# Refining a minibinder against a DUF6455 protein

The target is a DUF6455 domain-containing protein from Hyphomicrobiales, possibly just one domain of it.

Target sequence: MRIPDIFQRMTWRADLMEAMIRKLGLSGQIRHLRDTAQVMGNAAHRCLNCEQPDACQEWLARENSPRHPPGYCRNREFFERIIAETEADTRVSSSS

Starting minibinder, 77 residues: MFKKIKKLVKEEKKEFKEELKKSGIKDKKKILTEFTKFLEKSLKFLGLFSKNEEEFEKNFKKFIKRTKKKVRKEIKK

Computed backbone of the complex, before any changes:
């Protein structure tokens, strides 16, 4: 892999990851994570190693309001954890 | 873009340019161009996820440092 290609691939994969986060509605919760740069850097690394970026791009274009990431997503566990934390925070905010 | 953030970008570009000069690697102009595009994308990306200017600067420095580490490894090959 050529050095300029490293930067290009990171940029493209960061765009896909950004779009996935927005599509899943997780932007707010991610802003509250500790050590966001390391966490997002790890997620970007997993996305860089993904073998299905084209399928990801197509999924993003097709889905309107998905509740969950696609099954092939290397960040599936990461996103599912944040989704669960978001649901837990919503329940705590609902006082009774 | 805040003045502090523009200064940070300038400093990262200058530092990387000096590293390329010391490495003796060819295609320095192309590599620096792609690094600059990456920096600009990183500013946008991290602005979405940072709570304030201090967290943004911290996140930006960590993210860039991680990517530069990968590039330094490739240069040594």
């Amino acid at each position: 892999m050529r050095i300029p290609d490293i930067f290009q691939r990171m940029t493209w994969r960061a765009d896909l990851m950004e779009a996935m986060i927005r599509k899943l509605g997780l932007s707010g919760q991610i802003r509250h994570l500790r050590d966001t740069a390391q966490v997002m850097g790890n997620a970007a690394h997993r996305c860089l190693n993904c073998e299905q970026p084209d399928a990801c791009q197509e999924w993003l274009a097709r889905e309107n309001s998905p509740r969950h990431p696609p099954g092939y997503c290397r960040n599936r566990e990461f996103f599912e954890r944040i989704i669960a934390e978001t649901e837990a925070d919503t329940r705590v905010s609902s006082s009774s | 873009m805040f003045k502090k953030i523009k200064k940070l970008v300038k400093e990262e570009k200058k530092e990387f340019k000096e590293e390329l000069k010391k490495s003796g690697i060819k295609d320095k102009k192309k590599i620096l161009t792609e690094f600059t595009k990456f920096l600009e994308k990183s500013l946008k990306f991290l602005g979405l996820f940072s709570k304030n200017e201090e967290e943004f600067e911290k996140n930006f420095k960590k993210f860039i440092k991680r990517t530069k580490k990968k590039v330094r490894k490739e240069i040594k090959k």

The site is mostly helical. Target Ile3, Pro4, Phe7 and Met10 offer one hydrophobic patch, and Met17, Ile21, Ile30 and Met40 another, with charged residues such as Arg2, Asp15 and Glu18 nearby. The binder covers them mainly with its second and third helices.

Nothing here is measured: all structures and outcomes are computed predictions. Each candidate is built on the running best and compared with it.

## Candidate 1: Asp27Glu and Ser50Ala

Both replacements lie in binder loops, where Asp27 grazes target Arg2 and Ser50 has no lasting contact. The variant is predicted to behave as an improved binder and becomes the running best.

Glu27 forms a salt bridge with target Arg2, while Ala50 brushes target Arg31. Glutamate's longer reach may help, though neither replacement is tested alone.

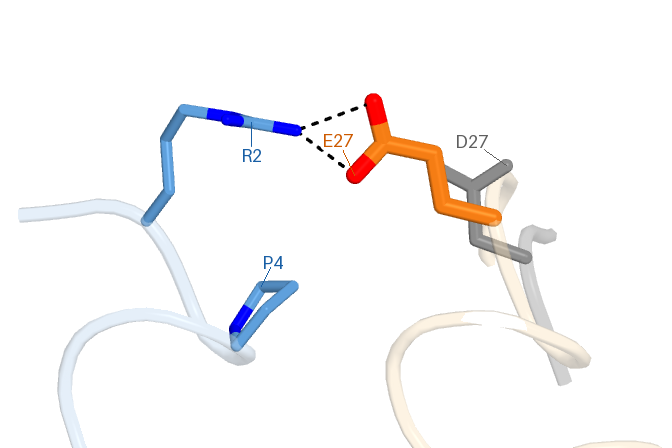
Asp27Glu beside target Arg2 and Pro4, with the old side chain gray, the new one orange and target residues blue. Throughout, dashed lines are the polar contacts of just the one model drawn; the text counts only contacts that most of the models share.

## Candidate 2: Phe49Tyr

Phe49, on binder helix 2, rests against target Ile21, Ser27, Ile30 and Met40. Carrying Phe49Tyr, the binder is expected to attach about as firmly, so Phe49 stays.

Tyrosine keeps target Ile30 and Met40 but trades the others for Arg31 and Thr36. The retained ring probably does similar work.

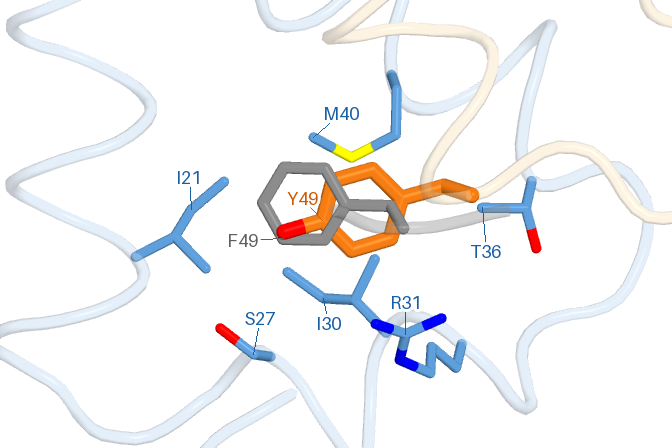
Phe49Tyr among target Ile21, Ser27, Ile30, Arg31, Thr36 and Met40.

## Candidate 3: Phe16Leu and Lys30Trp

Binder Phe16, on helix 1, touches target Phe7; Lys30, on helix 2, meets target Pro4 near the like-charged Arg2. The variant's modelled grip neither tightens nor loosens, and neither replacement is kept.

Leu16 still reaches target Phe7, and Trp30 lies against target Arg2 and Pro4. Removing the apparent repulsion brings no net benefit in this pairing.

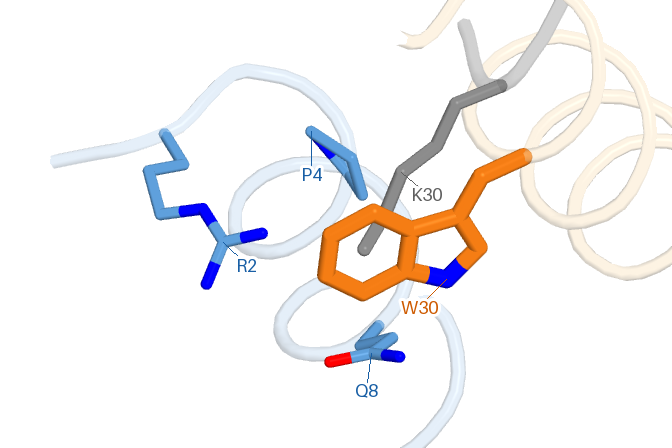
Lys30Trp near target Arg2, Pro4 and Gln8.

## Candidate 4: Phe63Arg

On binder helix 3, Phe63 contacts target Met10, Gly41 and Ala44. Basically, Phe63Arg leaves predicted binding where it is, and is set aside.

Arginine hydrogen-bonds to the backbone of target Met10, perhaps offsetting the lost ring packing.

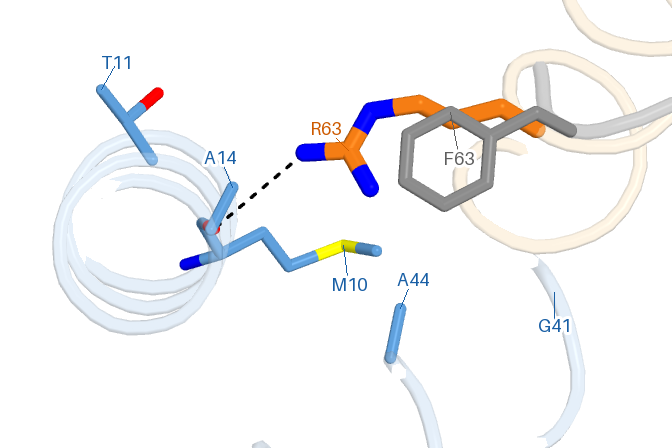
Phe63Arg with target Met10, Gly41 and Ala44.

## Candidate 5: Phe49Met

Methionine replaces the binder ring facing target Ile21, Ser27, Ile30 and Met40. The variant is predicted to be a poorer binder and is dropped.

Its placement is too uncertain to read contacts from. Since tyrosine is tolerated, this patch may prefer a rigid ring to a flexible chain.

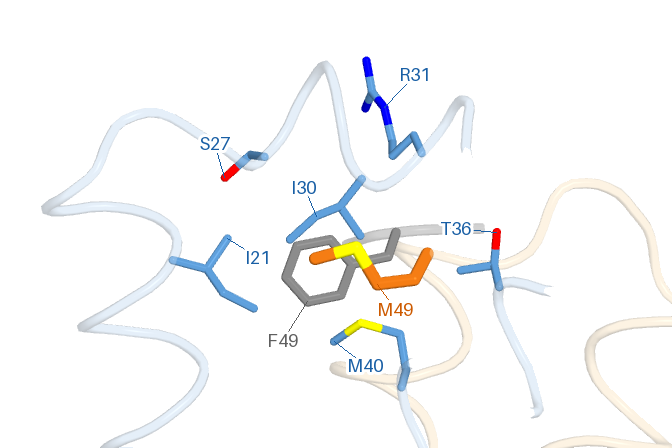
Phe49Met with target Ile21, Ser27, Ile30 and Met40.

## Candidate 6: Glu55Lys

Binder Glu55, on helix 3, only skims target Thr36. With Glu55Lys, the binder is expected to attach more firmly, and the replacement is kept.

Lys55 makes only slight contact with target Asp35. Charges act at a distance, however, so turning repulsion into attraction is a plausible explanation.

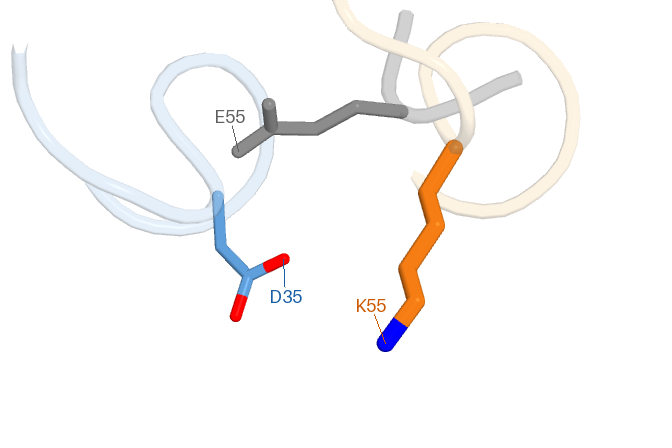
Glu55Lys near target Asp35, with the old binder laid onto the new pose.

## Candidate 7: Phe38Glu and Arg66Gln

Binder Phe38, on helix 2, sits against target Phe7 and Met10. Arg66, on helix 3, hydrogen-bonds to target Asn42 and touches His45. The computed grip loosens sharply, and both replacements are discarded.

No reliable bound arrangement emerges. Burying a charge in a hydrophobic patch is probably costly, though losing the arginine may contribute.

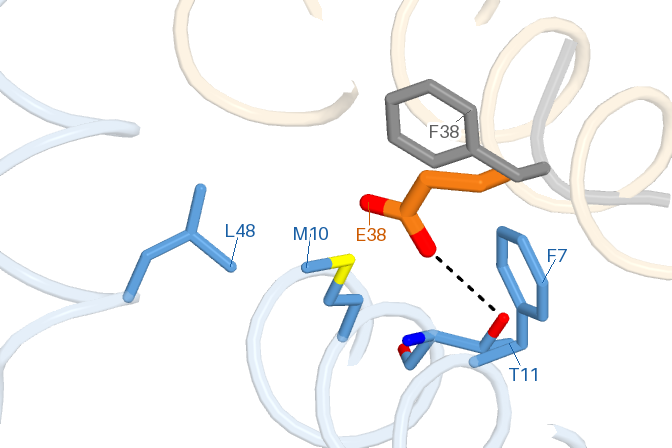
Phe38Glu with target Phe7, Met10, Thr11 and Leu48.

## Candidate 8: Leu46Ala and Asn59Gln

Binder Leu46, on helix 2, contacts target Ala37 and Met40; Asn59, on helix 3, contacts target Ala37 and Gln38. The pair pushes predicted binding far downward and is rejected.

The variant cannot be placed with confidence. Alanine may leave a hollow where leucine sat, but the effects cannot be separated.

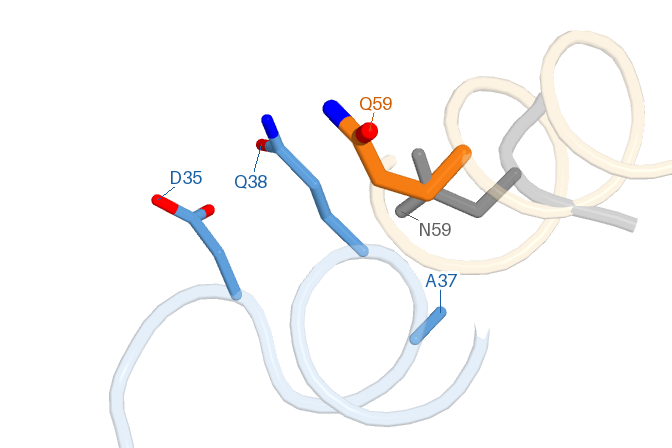
Asn59Gln beside target Asp35, Ala37 and Gln38.

## Candidate 9: Ile31Ser

Ile31, early in binder helix 2, leans on target Ile3 and Pro4. Variant Ile31Ser is predicted to be a greatly improved binder and becomes the running best.

Serine touches only target Ile3, while binder Lys41 gains a salt bridge to target Glu18 and other contacts come and go. A smaller residue may let the helix settle differently, but the contacts do not readily explain so large a gain.

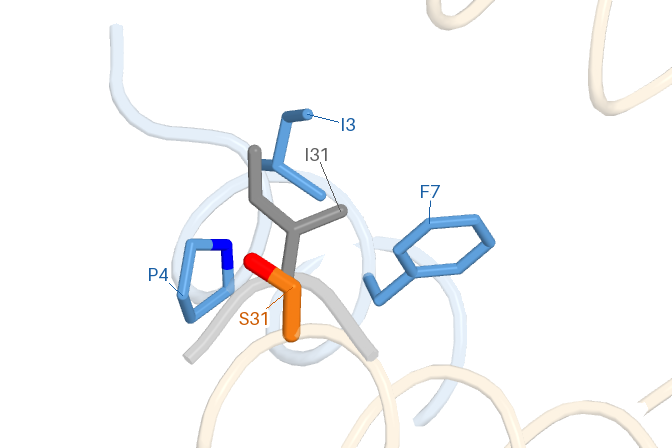
Ile31Ser near target Ile3, Pro4 and Phe7.

## Candidate 10: Phe45Tyr and Lys55Leu

Binder Phe45, on helix 2, meets target Ala14, Met17, Glu18 and Ala44, while Lys55 now forms a salt bridge with target Asp35. Carrying both replacements, the binder is expected to attach less firmly, so neither stays.

Tyr45 exchanges target Glu18 for Met40, and Leu55 touches target Asp35 without pairing its charge. The lost bridge, the added hydroxyl or both could be responsible.

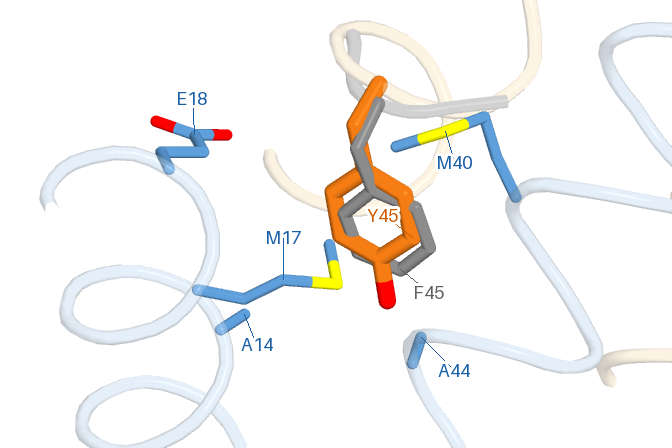
Phe45Tyr among target Ala14, Met17, Glu18, Met40 and Ala44.

## Candidate 11: Phe38Asp

Binder Phe38 now covers target Phe7, Met10 and Thr11. The predicted grip of the Phe38Asp variant loosens drastically, and Phe38 remains.

There is no dependable pose. This lone replacement supports the idea that an acid cannot stand in for the ring against this hydrophobic surface.

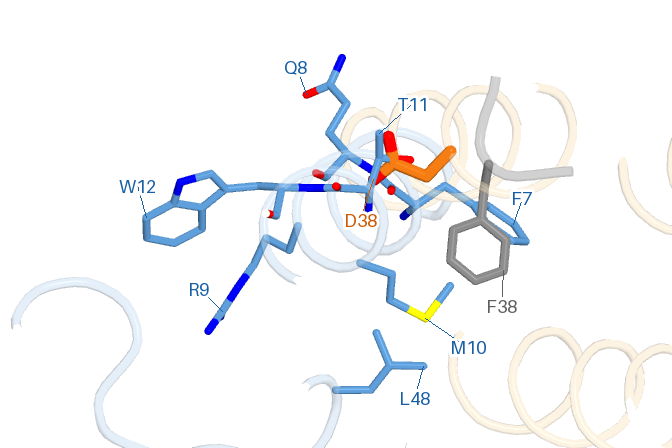
Phe38Asp, laid onto the earlier design's pose, near target Phe7, Met10 and Thr11.

## Candidate 12: Leu48Ser and Asn59His

The binder's Leu48, on helix 2, now lacks a stable contact, while Asn59 adjoins target Ala37 and Gln38. Together the replacements push modelled binding upward, and both are carried forward.

Ser48 grazes target Arg31, His59 keeps the asparagine's partners, and binder Phe45 reaches target Ile21. Shedding an idle hydrophobic side chain or adding histidine's broader face could help; neither is isolated.

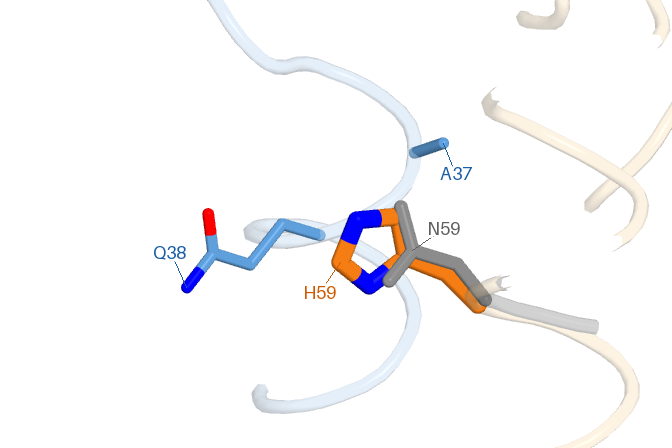
Asn59His beside target Ala37 and Gln38.

## Candidate 13: Phe16Tyr and Phe38Tyr

Both binder rings touch target Phe7, and Phe38 also meets target Met10, Thr11 and Leu48. The variant is predicted to behave as a weaker binder and is dropped.

Both tyrosines keep target Phe7, but Tyr38 loses target Leu48, and binder Glu34 loses its hydrogen bond to target Gln8. One or both hydroxyls may fit this nonpolar patch poorly.

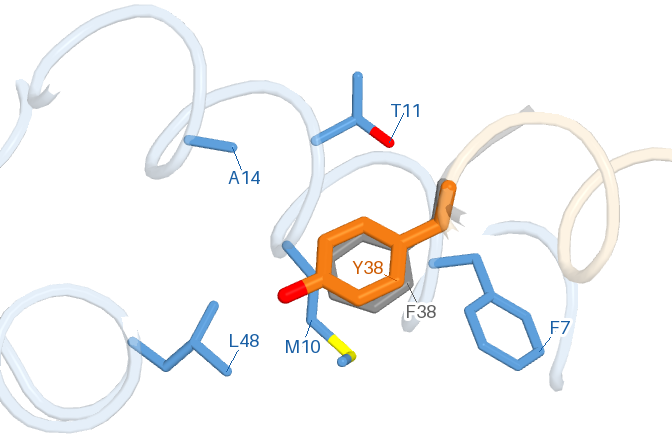
Phe38Tyr with target Phe7, Met10, Thr11 and Leu48.

## Candidate 14: Phe49Tyr

Binder Phe49 now lies against target Ser27, Ile30, Arg31 and Met40. With tyrosine here, the binder is expected to attach with similar firmness, so the running best stands.

Tyr49 keeps those partners and hydrogen-bonds to target Ser27. That bond may merely repay the cost of taking the hydroxyl out of water.

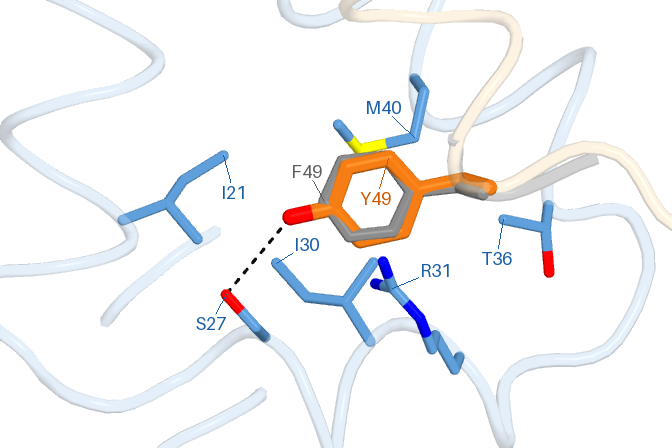
Phe49Tyr with target Ser27, Ile30, Arg31 and Met40.

## Candidate 15: Leu8Ile

Leu8, on binder helix 1, has no persistent target contact. The computed grip is essentially unchanged, and Leu8 stays.

Isoleucine finds no partner either, as seems natural for a conservative replacement away from the interface.

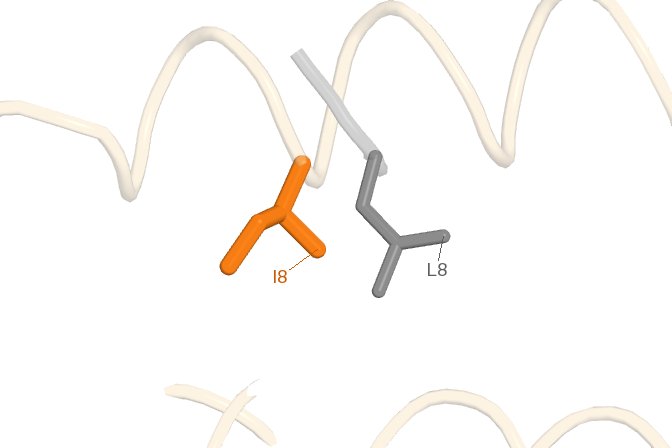
Leu8Ile, with no target residue close enough to draw.

## Candidate 16: Lys30Glu

Binder Lys30 touches target Pro4, close to the positive Arg2. Basically, Lys30Glu moves predicted binding neither up nor down, and is not kept.

Glu30 retains target Pro4 and forms a salt bridge with Arg2. Binder Glu27 already pairs with that arginine, so another acid may be redundant.

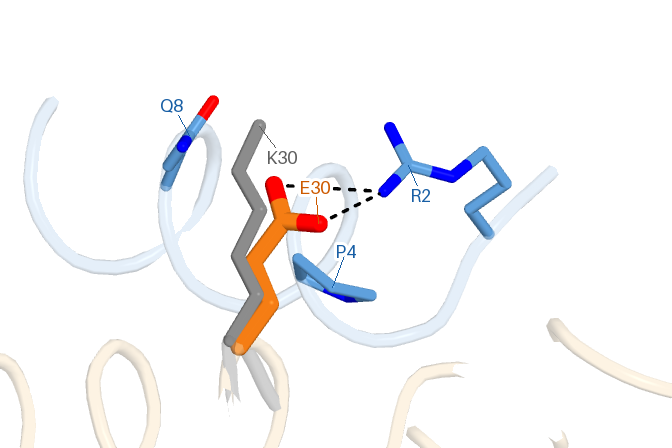
Lys30Glu near target Arg2, Pro4 and Gln8.

## Candidate 17: Phe35Met

Phe35, on binder helix 2, rests on target Phe7. Variant Phe35Met is predicted to match the running best, which stays in place.

Methionine keeps that contact, suggesting that hydrophobic bulk suffices here without a ring.

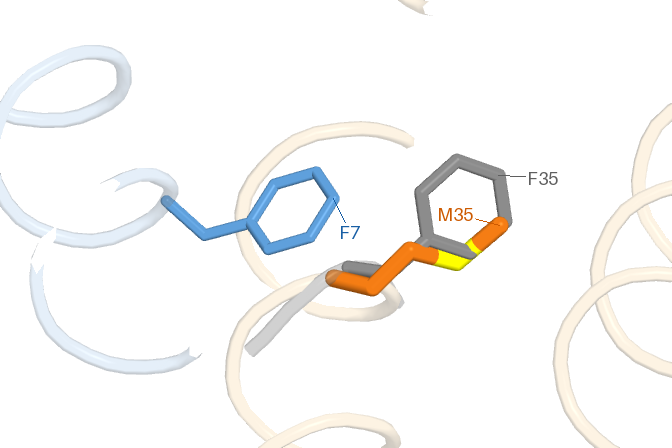
Phe35Met beside target Phe7.

## Candidate 18: Ile25Val and Phe49Val

Binder loop residue Ile25 touches target Ile3, while Phe49 spans target Ser27, Ile30, Arg31 and Met40. Carrying both valines, the binder is expected to attach less firmly, and neither is adopted.

Val25 keeps its partner, but Val49 only brushes target Arg31. The missing ring is the likelier cause, echoing Phe49Met, though Ile25Val may contribute.

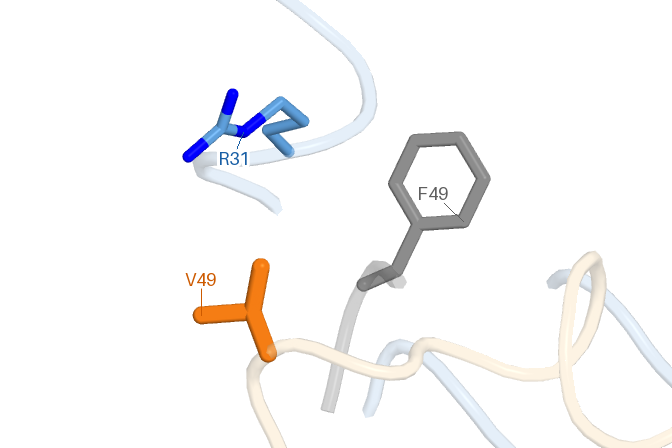
Phe49Val near target Arg31, with the old binder laid onto the new pose.

## The final design

Candidate 12 is the overall best, with far better predicted binding than the start and a confidently modelled interface. It carries Asp27Glu, Ile31Ser, Leu48Ser, Ser50Ala, Glu55Lys and Asn59His.

Final sequence: MFKKIKKLVKEEKKEFKEELKKSGIKEKKKSLTEFTKFLEKSLKFLGSFAKNEEKFEKHFKKFIKRTKKKVRKEIKK

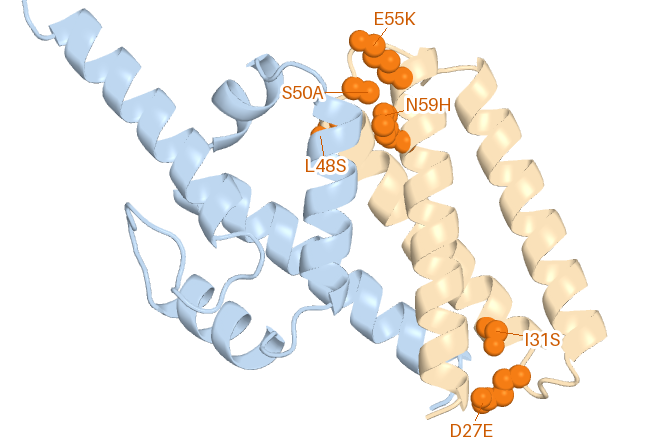
The final complex, with the target pale blue, the binder pale orange and side chains that differ from the start as orange spheres.

## What this target wants

The predictions favor phenylalanine at binder position 38, against target Phe7 and Met10, and phenylalanine or tyrosine at 49, against target Ile30 and Met40. Between them, binder Phe45 and Leu46 look worth preserving, although each is changed only alongside another replacement. Binder positions 35 and 63 are more forgiving, accepting methionine and arginine respectively.

Around this core, the predictions favor a small serine over isoleucine at binder position 31, and lysine at 55, near target Asp35. Binder Glu27, Ser48, Ala50 and His59 have support only as members of pairs. Binder Lys41 supplies salt bridges to target Asp15 and Glu18, but is never varied.

Above all, the predictions argue against an acid at binder position 38. They also disfavor methionine or probably valine at 49, tyrosines at 16 and 38 together, Phe45Tyr with Lys55Leu and, strongly, Leu46Ala with Asn59Gln. An extra polar bond from position 30 or 49 brings no predicted gain by itself.